Student: How does a nanobody cover a site where aromatic rings and other greasy side chains lie among acidic and basic ones? The target is a MORN variant repeat protein from Hymenobacter.

Target sequence: MRKLLSLLIWGIALSSCASSASTAPSRNRLPIGFWSLNEYDRTGERHGRWNAYYDEQYKKIGTKGRFKHGQPVGRWRYYGLSGLLERQEVYLRRPAGRQLITYYHPNGRVAKRGQAQFETDANDAHFYWLGDWTSYSPNGQPEKVETYNTGKLQAVKKL

Starting nanobody: QLQLVESGGGLVQAGGSMRLSCAASRNIFFNTMGWHRQAPGKQRELVAKITGDSTSYADSVKGRFTISRDNTKNTVYLQMNSLKVEDTAVYYCAADYGPLAYGYWGQGTQVTVSS

Predicted complex (target, then binder):
Amino acid sequence: MRKLLSLLIWGIALSSCASSASTAPSRNRLPIGFWSLNEYDRTGERHGRWNAYYDEQYKKIGTKGRFKHGQPVGRWRYYGLSGLLERQEVYLRRPAGRQLITYYHPNGRVAKRGQAQFETDANDAHFYWLGDWTSYSPNGQPEKVETYNTGKLQAVKKL
Amino acid sequence: QLQLVESGGGLVQAGGSMRLSCAASRNIFFNTMGWHRQAPGKQRELVAKITGDSTSYADSVKGRFTISRDNTKNTVYLQMNSLKVEDTAVYYCAADYGPLAYGYWGQGTQVTVSS
Repeated sequence: MRKLLSLLIWGIALSSCASSASTAPSRNRLPIGFWSLNEYDRTGERHGRWNAYYDEQYKKIGTKGRFKHGQPVGRWRYYGLSGLLERQEVYLRRPAGRQLITYYHPNGRVAKRGQAQFETDANDAHFYWLGDWTSYSPNGQPEKVETYNTGKLQAVKKL
Repeated sequence: QLQLVESGGGLVQAGGSMRLSCAASRNIFFNTMGWHRQAPGKQRELVAKITGDSTSYADSVKGRFTISRDNTKNTVYLQMNSLKVEDTAVYYCAADYGPLAYGYWGQGTQVTVSS
């Protein structure tokens, strides 16, 4: 039976004090309750495929998408804690921050769909619904259209 | 800036019920909101999530906890029933707007479940 004595040497601890360094901030820049192994470009901007998980063993996917130099691009998918797809966002090129958003019923059919705009300023992020938002029954029948102007509900039409 | 303030925590007997509230400084209809908890010596975990009308729960609380919101009050709730000692934790309300704006957190509220 081999016994190994461990020696703690402060000099080695100093050289190993190099942070778990990355080109990106290590604080709470991760999605809520998520763990991520995602990469950054040379300037520290998020870049490439982005997967975030509810657990540190990376077994329960929460979010899948892609960044291009700090900007979300293409299709983003959001899963609930049960593993079901809850929401999809498609980032449009123009205007910047414009999204097509789809919410899903537990059976995988569309529950609600419409557009949103995402904007940032020096102090905060602003996200709002705009245009027509259509709600669907679990069987796929359109049930309601809500019309938004910069996040404010303007009209409701039952179908 | 979006600000979140939790309330409603305290001491409760096992088997009891408690309702947490999270007041937001502005309209939360368009945000994804969640309730997280952190027990002593444990990692923070997401226990309930609401996005639009969709809700989901961690297995450890499913059937016992219910997340809901009232957009007229800019408030998200966590109804906790059949509480267990293992539910003892600081509970945090959190929000995000998607991939560009994560990590809006309240300061937390203590829930203590005694046997």

Tutor: It must bury nonpolar surface while finding partners for the polar groups it covers. All structures and binding outcomes here are computed predictions, not measurements. Numbering runs sequentially along each chain, without an antibody scheme, and each variant is compared with the baseline, the best design so far.

Student: Does Leu100Pro, in CDR3, reduce affinity?

Tutor: Yes, predicted affinity falls sharply. Leu100 rests against the target's Pro72 and Phe118, whereas the proline variant has no reliable placement. Proline probably sacrifices nonpolar reach and constrains the loop.

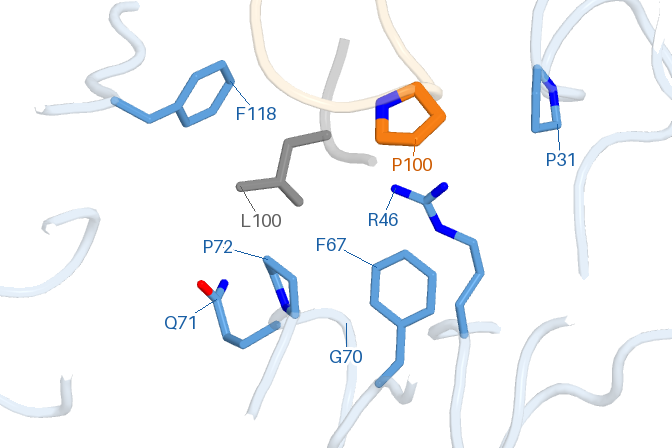
Leu100Pro is overlaid on the baseline pose, with the old side chain gray, the new one orange and target residues, including Pro72 and Phe118, blue. Dashes in these pictures mark polar contacts in a single prediction; the text counts only contacts that most of the models share.

Student: Is Ser56Lys, in CDR2, a stronger or weaker binder than the baseline?

Tutor: Much weaker, as modelled. Ser56 nestles against target Gly80 and Leu81, hydrogen bonding to the Leu81 backbone and to Glu86. No convincing complex emerges with lysine, suggesting that it is too long to fit, despite the nearby acid.

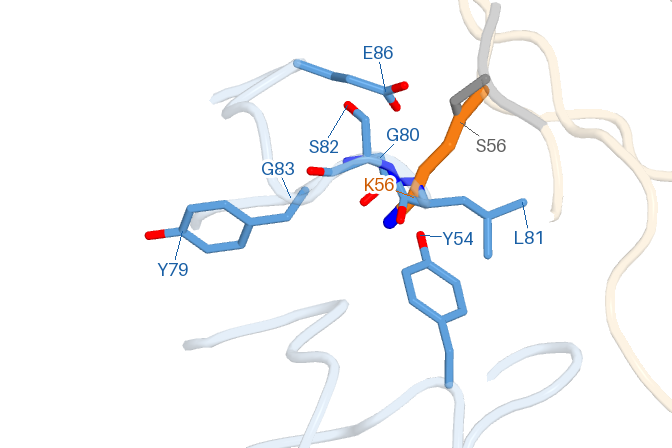
Ser56Lys is overlaid on the baseline pose beside target Gly80, Leu81 and Glu86.

Student: What is the predicted consequence of Gly103Ser?

Tutor: Improvement. This CDR3 glycine only grazes target Asn28 and Ile32. In a shifted pose, serine lies against Ile32 and hydrogen bonds to the target's Leu30 backbone, which may anchor the loop. Gly103Ser joins the baseline.

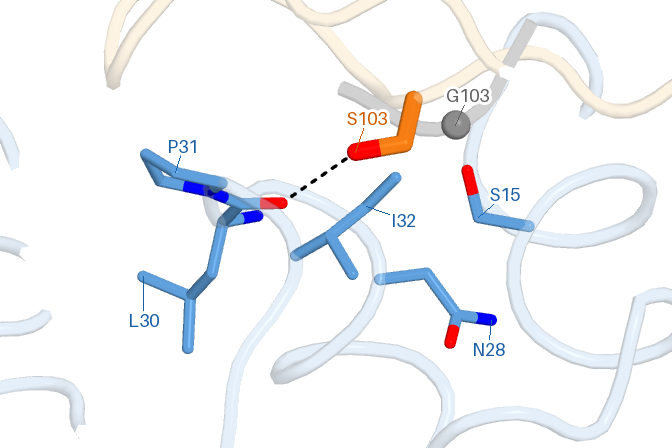
Gly103Ser is shown with target Asn28, Leu30 and Ile32.

Student: Can you tell me whether Ser56Thr damages the interface?

Tutor: Yes, binding is expected to suffer badly. Serine's fit against target Gly80, Leu81 and Glu86 gives way to an uncertain docking. Threonine keeps the hydroxyl, so its extra methyl group probably crowds a tight spot.

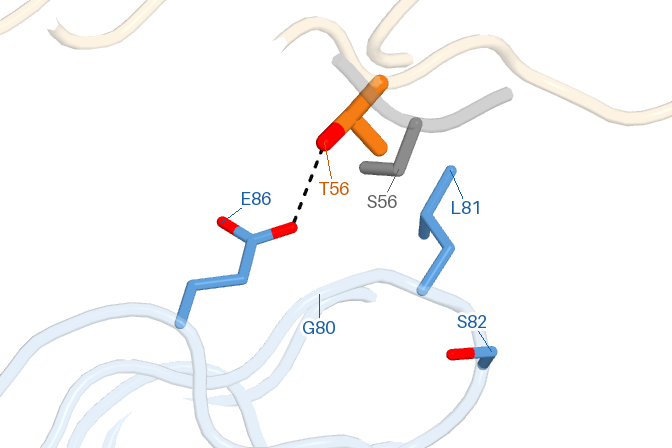
Ser56Thr is shown with target Gly80, Leu81 and Glu86.

Student: True or false: Asp53Lys would boost affinity.

Tutor: False; predicted affinity drops steeply. Asp53, in CDR2, forms a salt bridge with target Lys112. The new lysine finds no lasting partner, the binder moves, and its Tyr102 leaves target Arg29. Replacing attraction with repulsion is the likely cause.

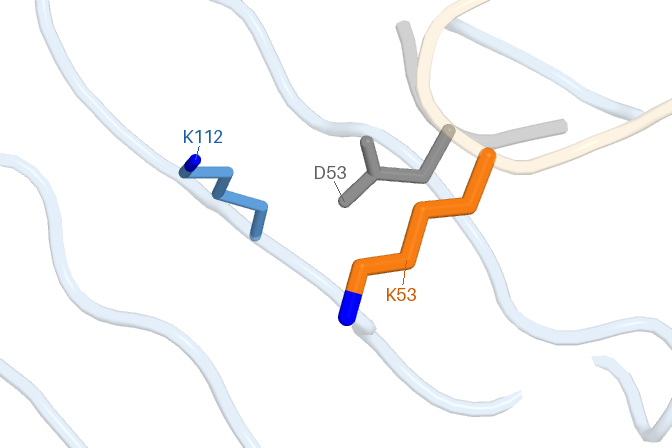
Asp53Lys is shown with target Lys112.

Student: Does Asp96Tyr, in CDR3, reduce affinity?

Tutor: No, computed affinity increases. Aspartate merely brushes target Pro31 and Ile32, while tyrosine settles against Pro31, and aromatic faces generally suit proline rings. The pose changes too: binder Arg44 reaches target Ile32, and binder Gly98 gains a hydrogen bond to target Tyr78. Other contacts go, including binder Thr32's bond to target Arg87, so the gain may reflect the whole rearrangement. Asp96Tyr is carried forward.

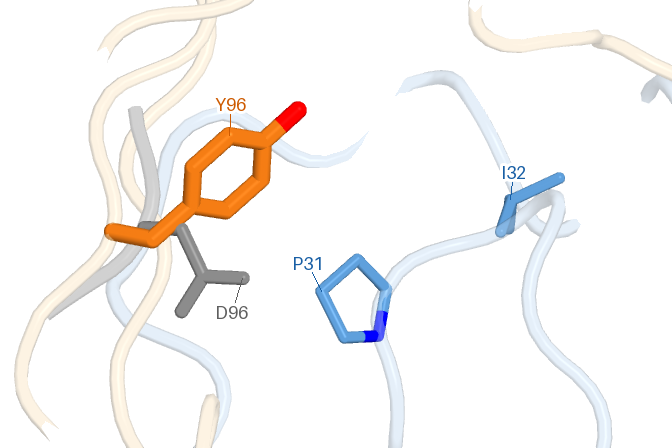
Asp96Tyr is shown with target Pro31 and Ile32.

Student: Which describes Pro99Val better, a stronger binder or a weaker one?

Tutor: A weaker one, by prediction. Pro99, in CDR3, sits against target Phe67, Pro72 and Trp76. Valine loses Phe67, although its backbone hydrogen bonds to target Tyr78. Proline's ring may fit this aromatic cluster better or hold the loop in shape.

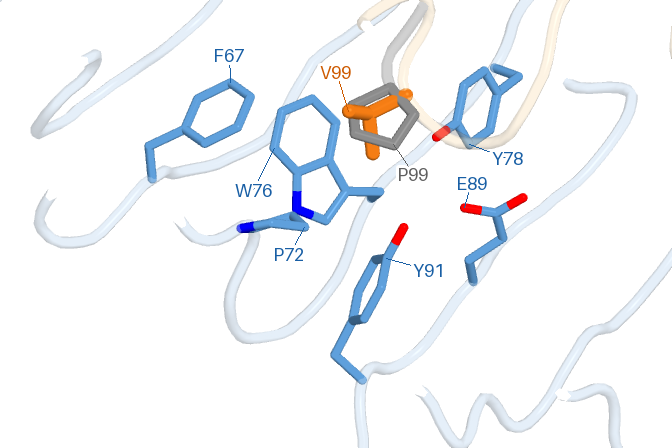
Pro99Val is shown with target Phe67, Pro72, Trp76 and Tyr78.

Student: Give me a verdict on the modelled effect of Thr55Ile with Ser56Asp.

Tutor: Decline. In CDR2, Thr55 hardly reaches target Glu86, and isoleucine makes no consistent contact. Asp56 keeps serine's contacts with target Gly80 and Leu81, but puts a negative charge by Glu86 in place of a hydrogen bond. The pose shifts, and binder Lys49 loses its hydrogen bonds to target Tyr54 and Tyr79. Repulsion is plausible, though the mutations' effects cannot be separated.

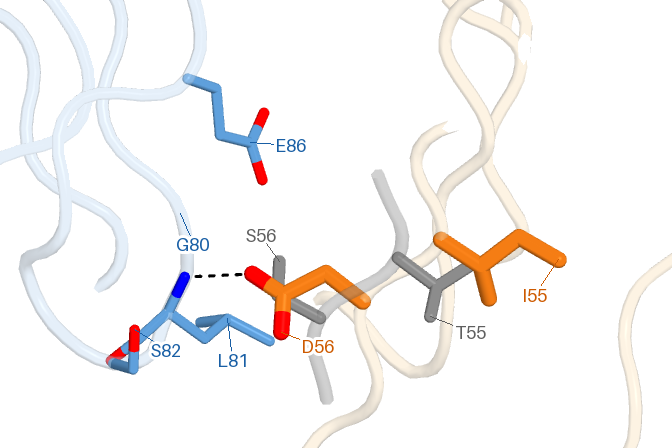
Thr55Ile and Ser56Asp are shown with target Gly80, Leu81 and Glu86.

Student: Would Gly98Met damage the interface?

Tutor: Yes, binding is predicted to suffer. This CDR3 glycine's backbone hydrogen bonds to target Tyr78. Methionine loses that bond and only skims target Tyr78, Glu89 and Tyr91 as the binder repositions. Glycine may allow a close approach that a side chain hinders.

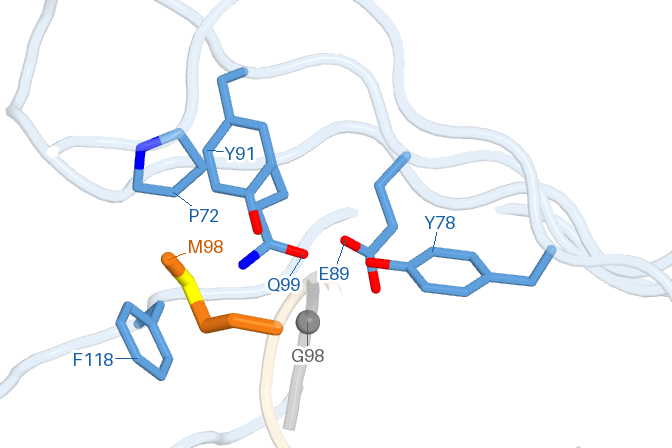
Gly98Met is shown with target Tyr78, Glu89 and Tyr91.

Student: True or false: Lys49Glu would raise affinity.

Tutor: False; computed affinity goes far down. Lys49, in CDR2, forms a salt bridge with target Glu86 and hydrogen bonds to target Tyr54 and the Tyr79 backbone. The glutamate variant has no trustworthy pose, presumably because it repels Glu86 and cannot donate those bonds.

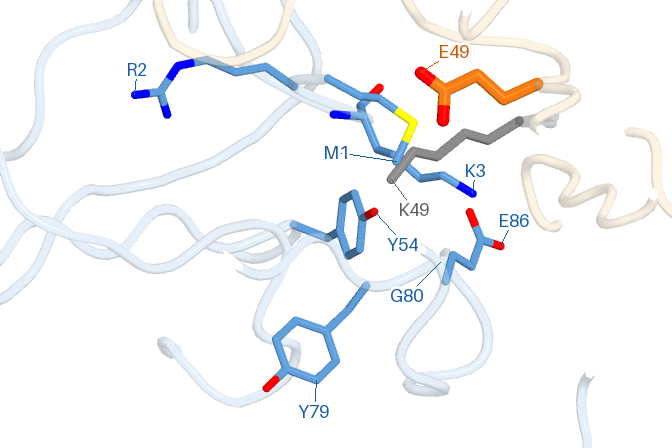
Lys49Glu is shown with target Tyr54, Tyr79 and Glu86.

Student: Does Arg26Asn with Tyr96Trp reduce affinity?

Tutor: Yes, modelled affinity decreases greatly. Arg26, in CDR1, makes a salt bridge to target Asp124 and a hydrogen bond to the target's Ala125 backbone, while binder Tyr96 leans on target Pro31. Neither replacement holds a contact in the altered pose, so either loss could be responsible.

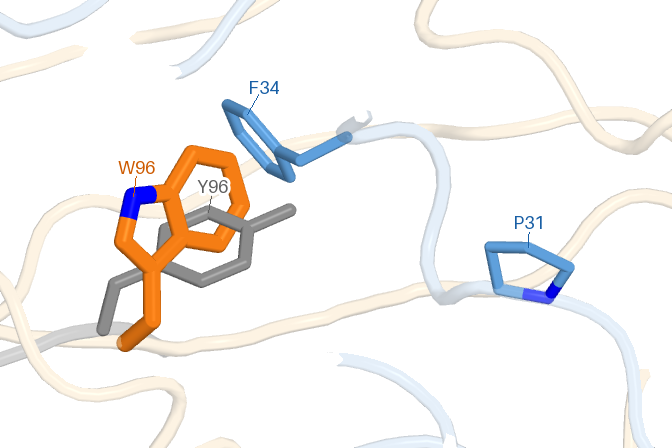
Tyr96Trp is shown with target Pro31 and Phe34.

Student: Is Tyr57Met with Tyr96Gln stronger or weaker than the baseline?

Tutor: Far weaker, the predictions say. Position 57, in CDR2, scarcely meets target Leu81 with either side chain. Gln96 lies against target Ile32 instead of Pro31, the pose moves, and binder Arg44 loses Ile32. That hints at the missing ring at 96, without excluding a role for Tyr57.

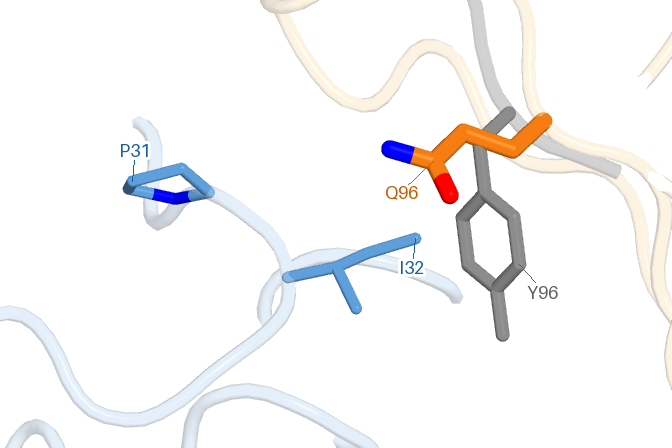
Tyr96Gln is shown with target Pro31 and Ile32.

Student: Sum up the predicted effect of Arg26His.

Tutor: Decline, and a large one. Histidine loses arginine's links to target Asp124 and Ala125, and binder Gln1 parts from target Asn123 as the pose shifts. Like asparagine, histidine is shorter and largely uncharged, so this position appears to need reach and positive charge.

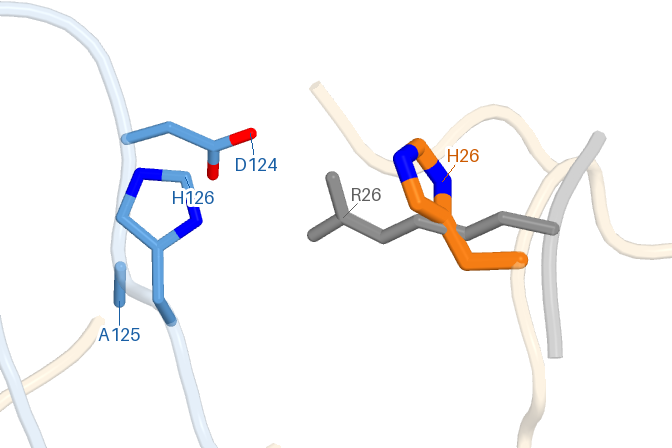
Arg26His is shown with target Asp124, Ala125 and His126.

Student: Can you say whether Tyr57Arg with Tyr96Met harms the interface?

Tutor: Yes, binding is expected to weaken. Arg57, like tyrosine, only grazes target Leu81, and Met96 gives up target Pro31. The binder shifts, and its Gly98 loses the bond to target Tyr78. A flexible chain may be a poor substitute for the ring at 96, but neither mutation is tested alone.

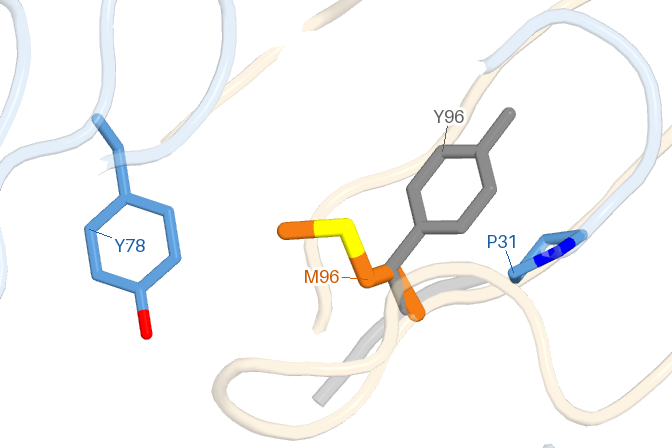
Tyr96Met is shown with target Pro31 and Tyr78.

Student: True or false: Ala101Asn would boost affinity.

Tutor: False; predicted affinity stays about level. Ala101, in CDR3, shares a backbone-to-backbone hydrogen bond with target Arg27. In a shifted pose, asparagine loses it and just brushes target Arg46. The contacts don't explain why this costs so little. The baseline keeps alanine.

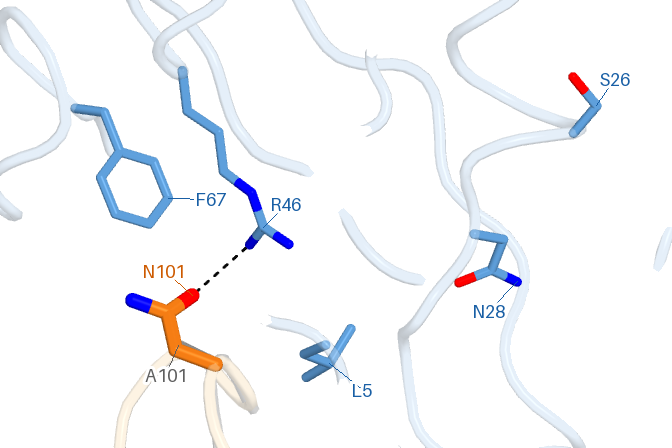
Ala101Asn is shown with target Ser26, Asn28 and Arg46.

Student: Does Phe30Pro lower affinity?

Tutor: Yes, computed affinity decreases. Phe30, in CDR1, spreads over target Phe127, Trp129, Tyr148 and Gly151. Proline retains only Phe127 and Trp129, probably covering too little of this aromatic patch.

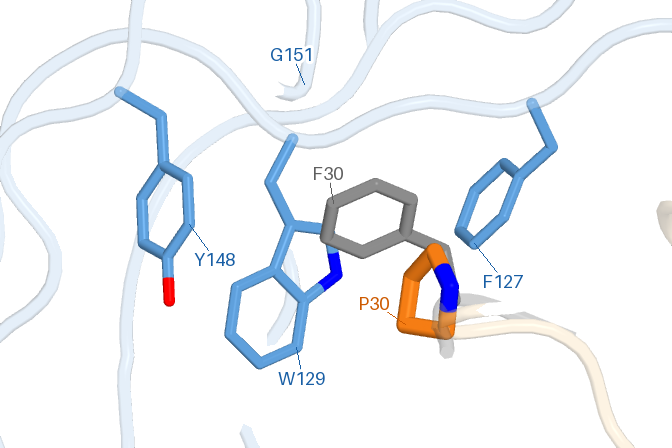
Phe30Pro is shown with target Phe127, Trp129, Tyr148 and Gly151.

Student: Does Thr51Asp with Ala101Asp make a stronger binder or a weaker one?

Tutor: A stronger one, as modelled. Thr51, in CDR2, hydrogen bonds to target Glu86 and touches target Arg87 and Tyr103. Asp51 forms a salt bridge with Arg87, while Asp101 trades alanine's backbone bond for a salt bridge with target Arg46. Binder Thr32 also regains its bond to Arg87. Together these gains seem to outweigh Asp51's closeness to the acidic Glu86 and the loss of binder Ser56's bond to that residue. Both mutations enter the baseline, and neither can be credited alone.

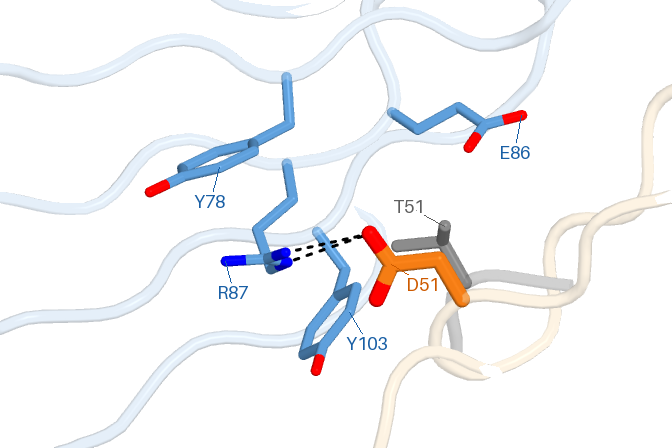
Thr51Asp is shown with target Glu86, Arg87 and Tyr103.

Student: Which design ranks highest overall?

Tutor: The one carrying Thr51Asp, Asp96Tyr, Ala101Asp and Gly103Ser. It is predicted to bind far better than the start, with a confidently modelled interface.

Its sequence: QLQLVESGGGLVQAGGSMRLSCAASRNIFFNTMGWHRQAPGKQRELVAKIDGDSTSYADSVKGRFTISRDNTKNTVYLQMNSLKVEDTAVYYCAAYYGPLDYSYWGQGTQVTVSS

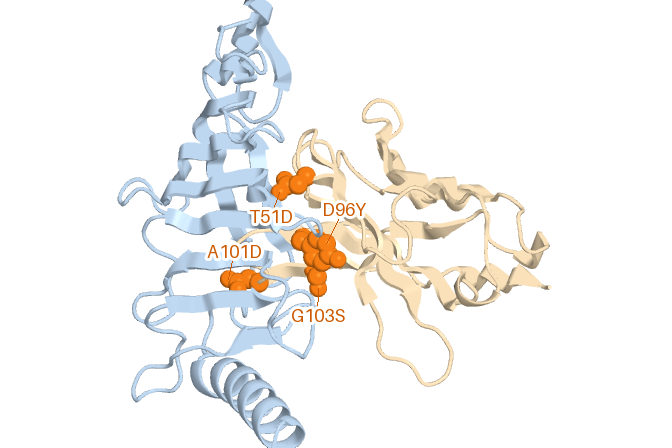
The whole final complex shows the target in pale blue, the binder in pale orange and the side chains that differ from the start as orange spheres.

Student: So what does this target want from a binder?

Tutor: The predictions favor matched charges: binder Arg26 at target Asp124, binder Lys49 at target Glu86, and an acid rather than lysine at 53, near target Lys112. Aspartates at 51 and 101, facing target Arg87 and Arg46, are favored as a pair.

They also favor rings on nonpolar patches: binder Phe30 on target Phe127 and Trp129, binder Tyr96 on target Pro31, and binder Pro99 among target Phe67, Pro72 and Trp76. Leucine is preferred to proline at 100. Close approaches seem to suit small binder residues, namely Ser56, Gly98 and Ser103.

By these predictions, the things to avoid are reversing a paired charge, shortening Arg26, enlarging Ser56 or Gly98, and putting proline where a larger nonpolar side chain covers the target.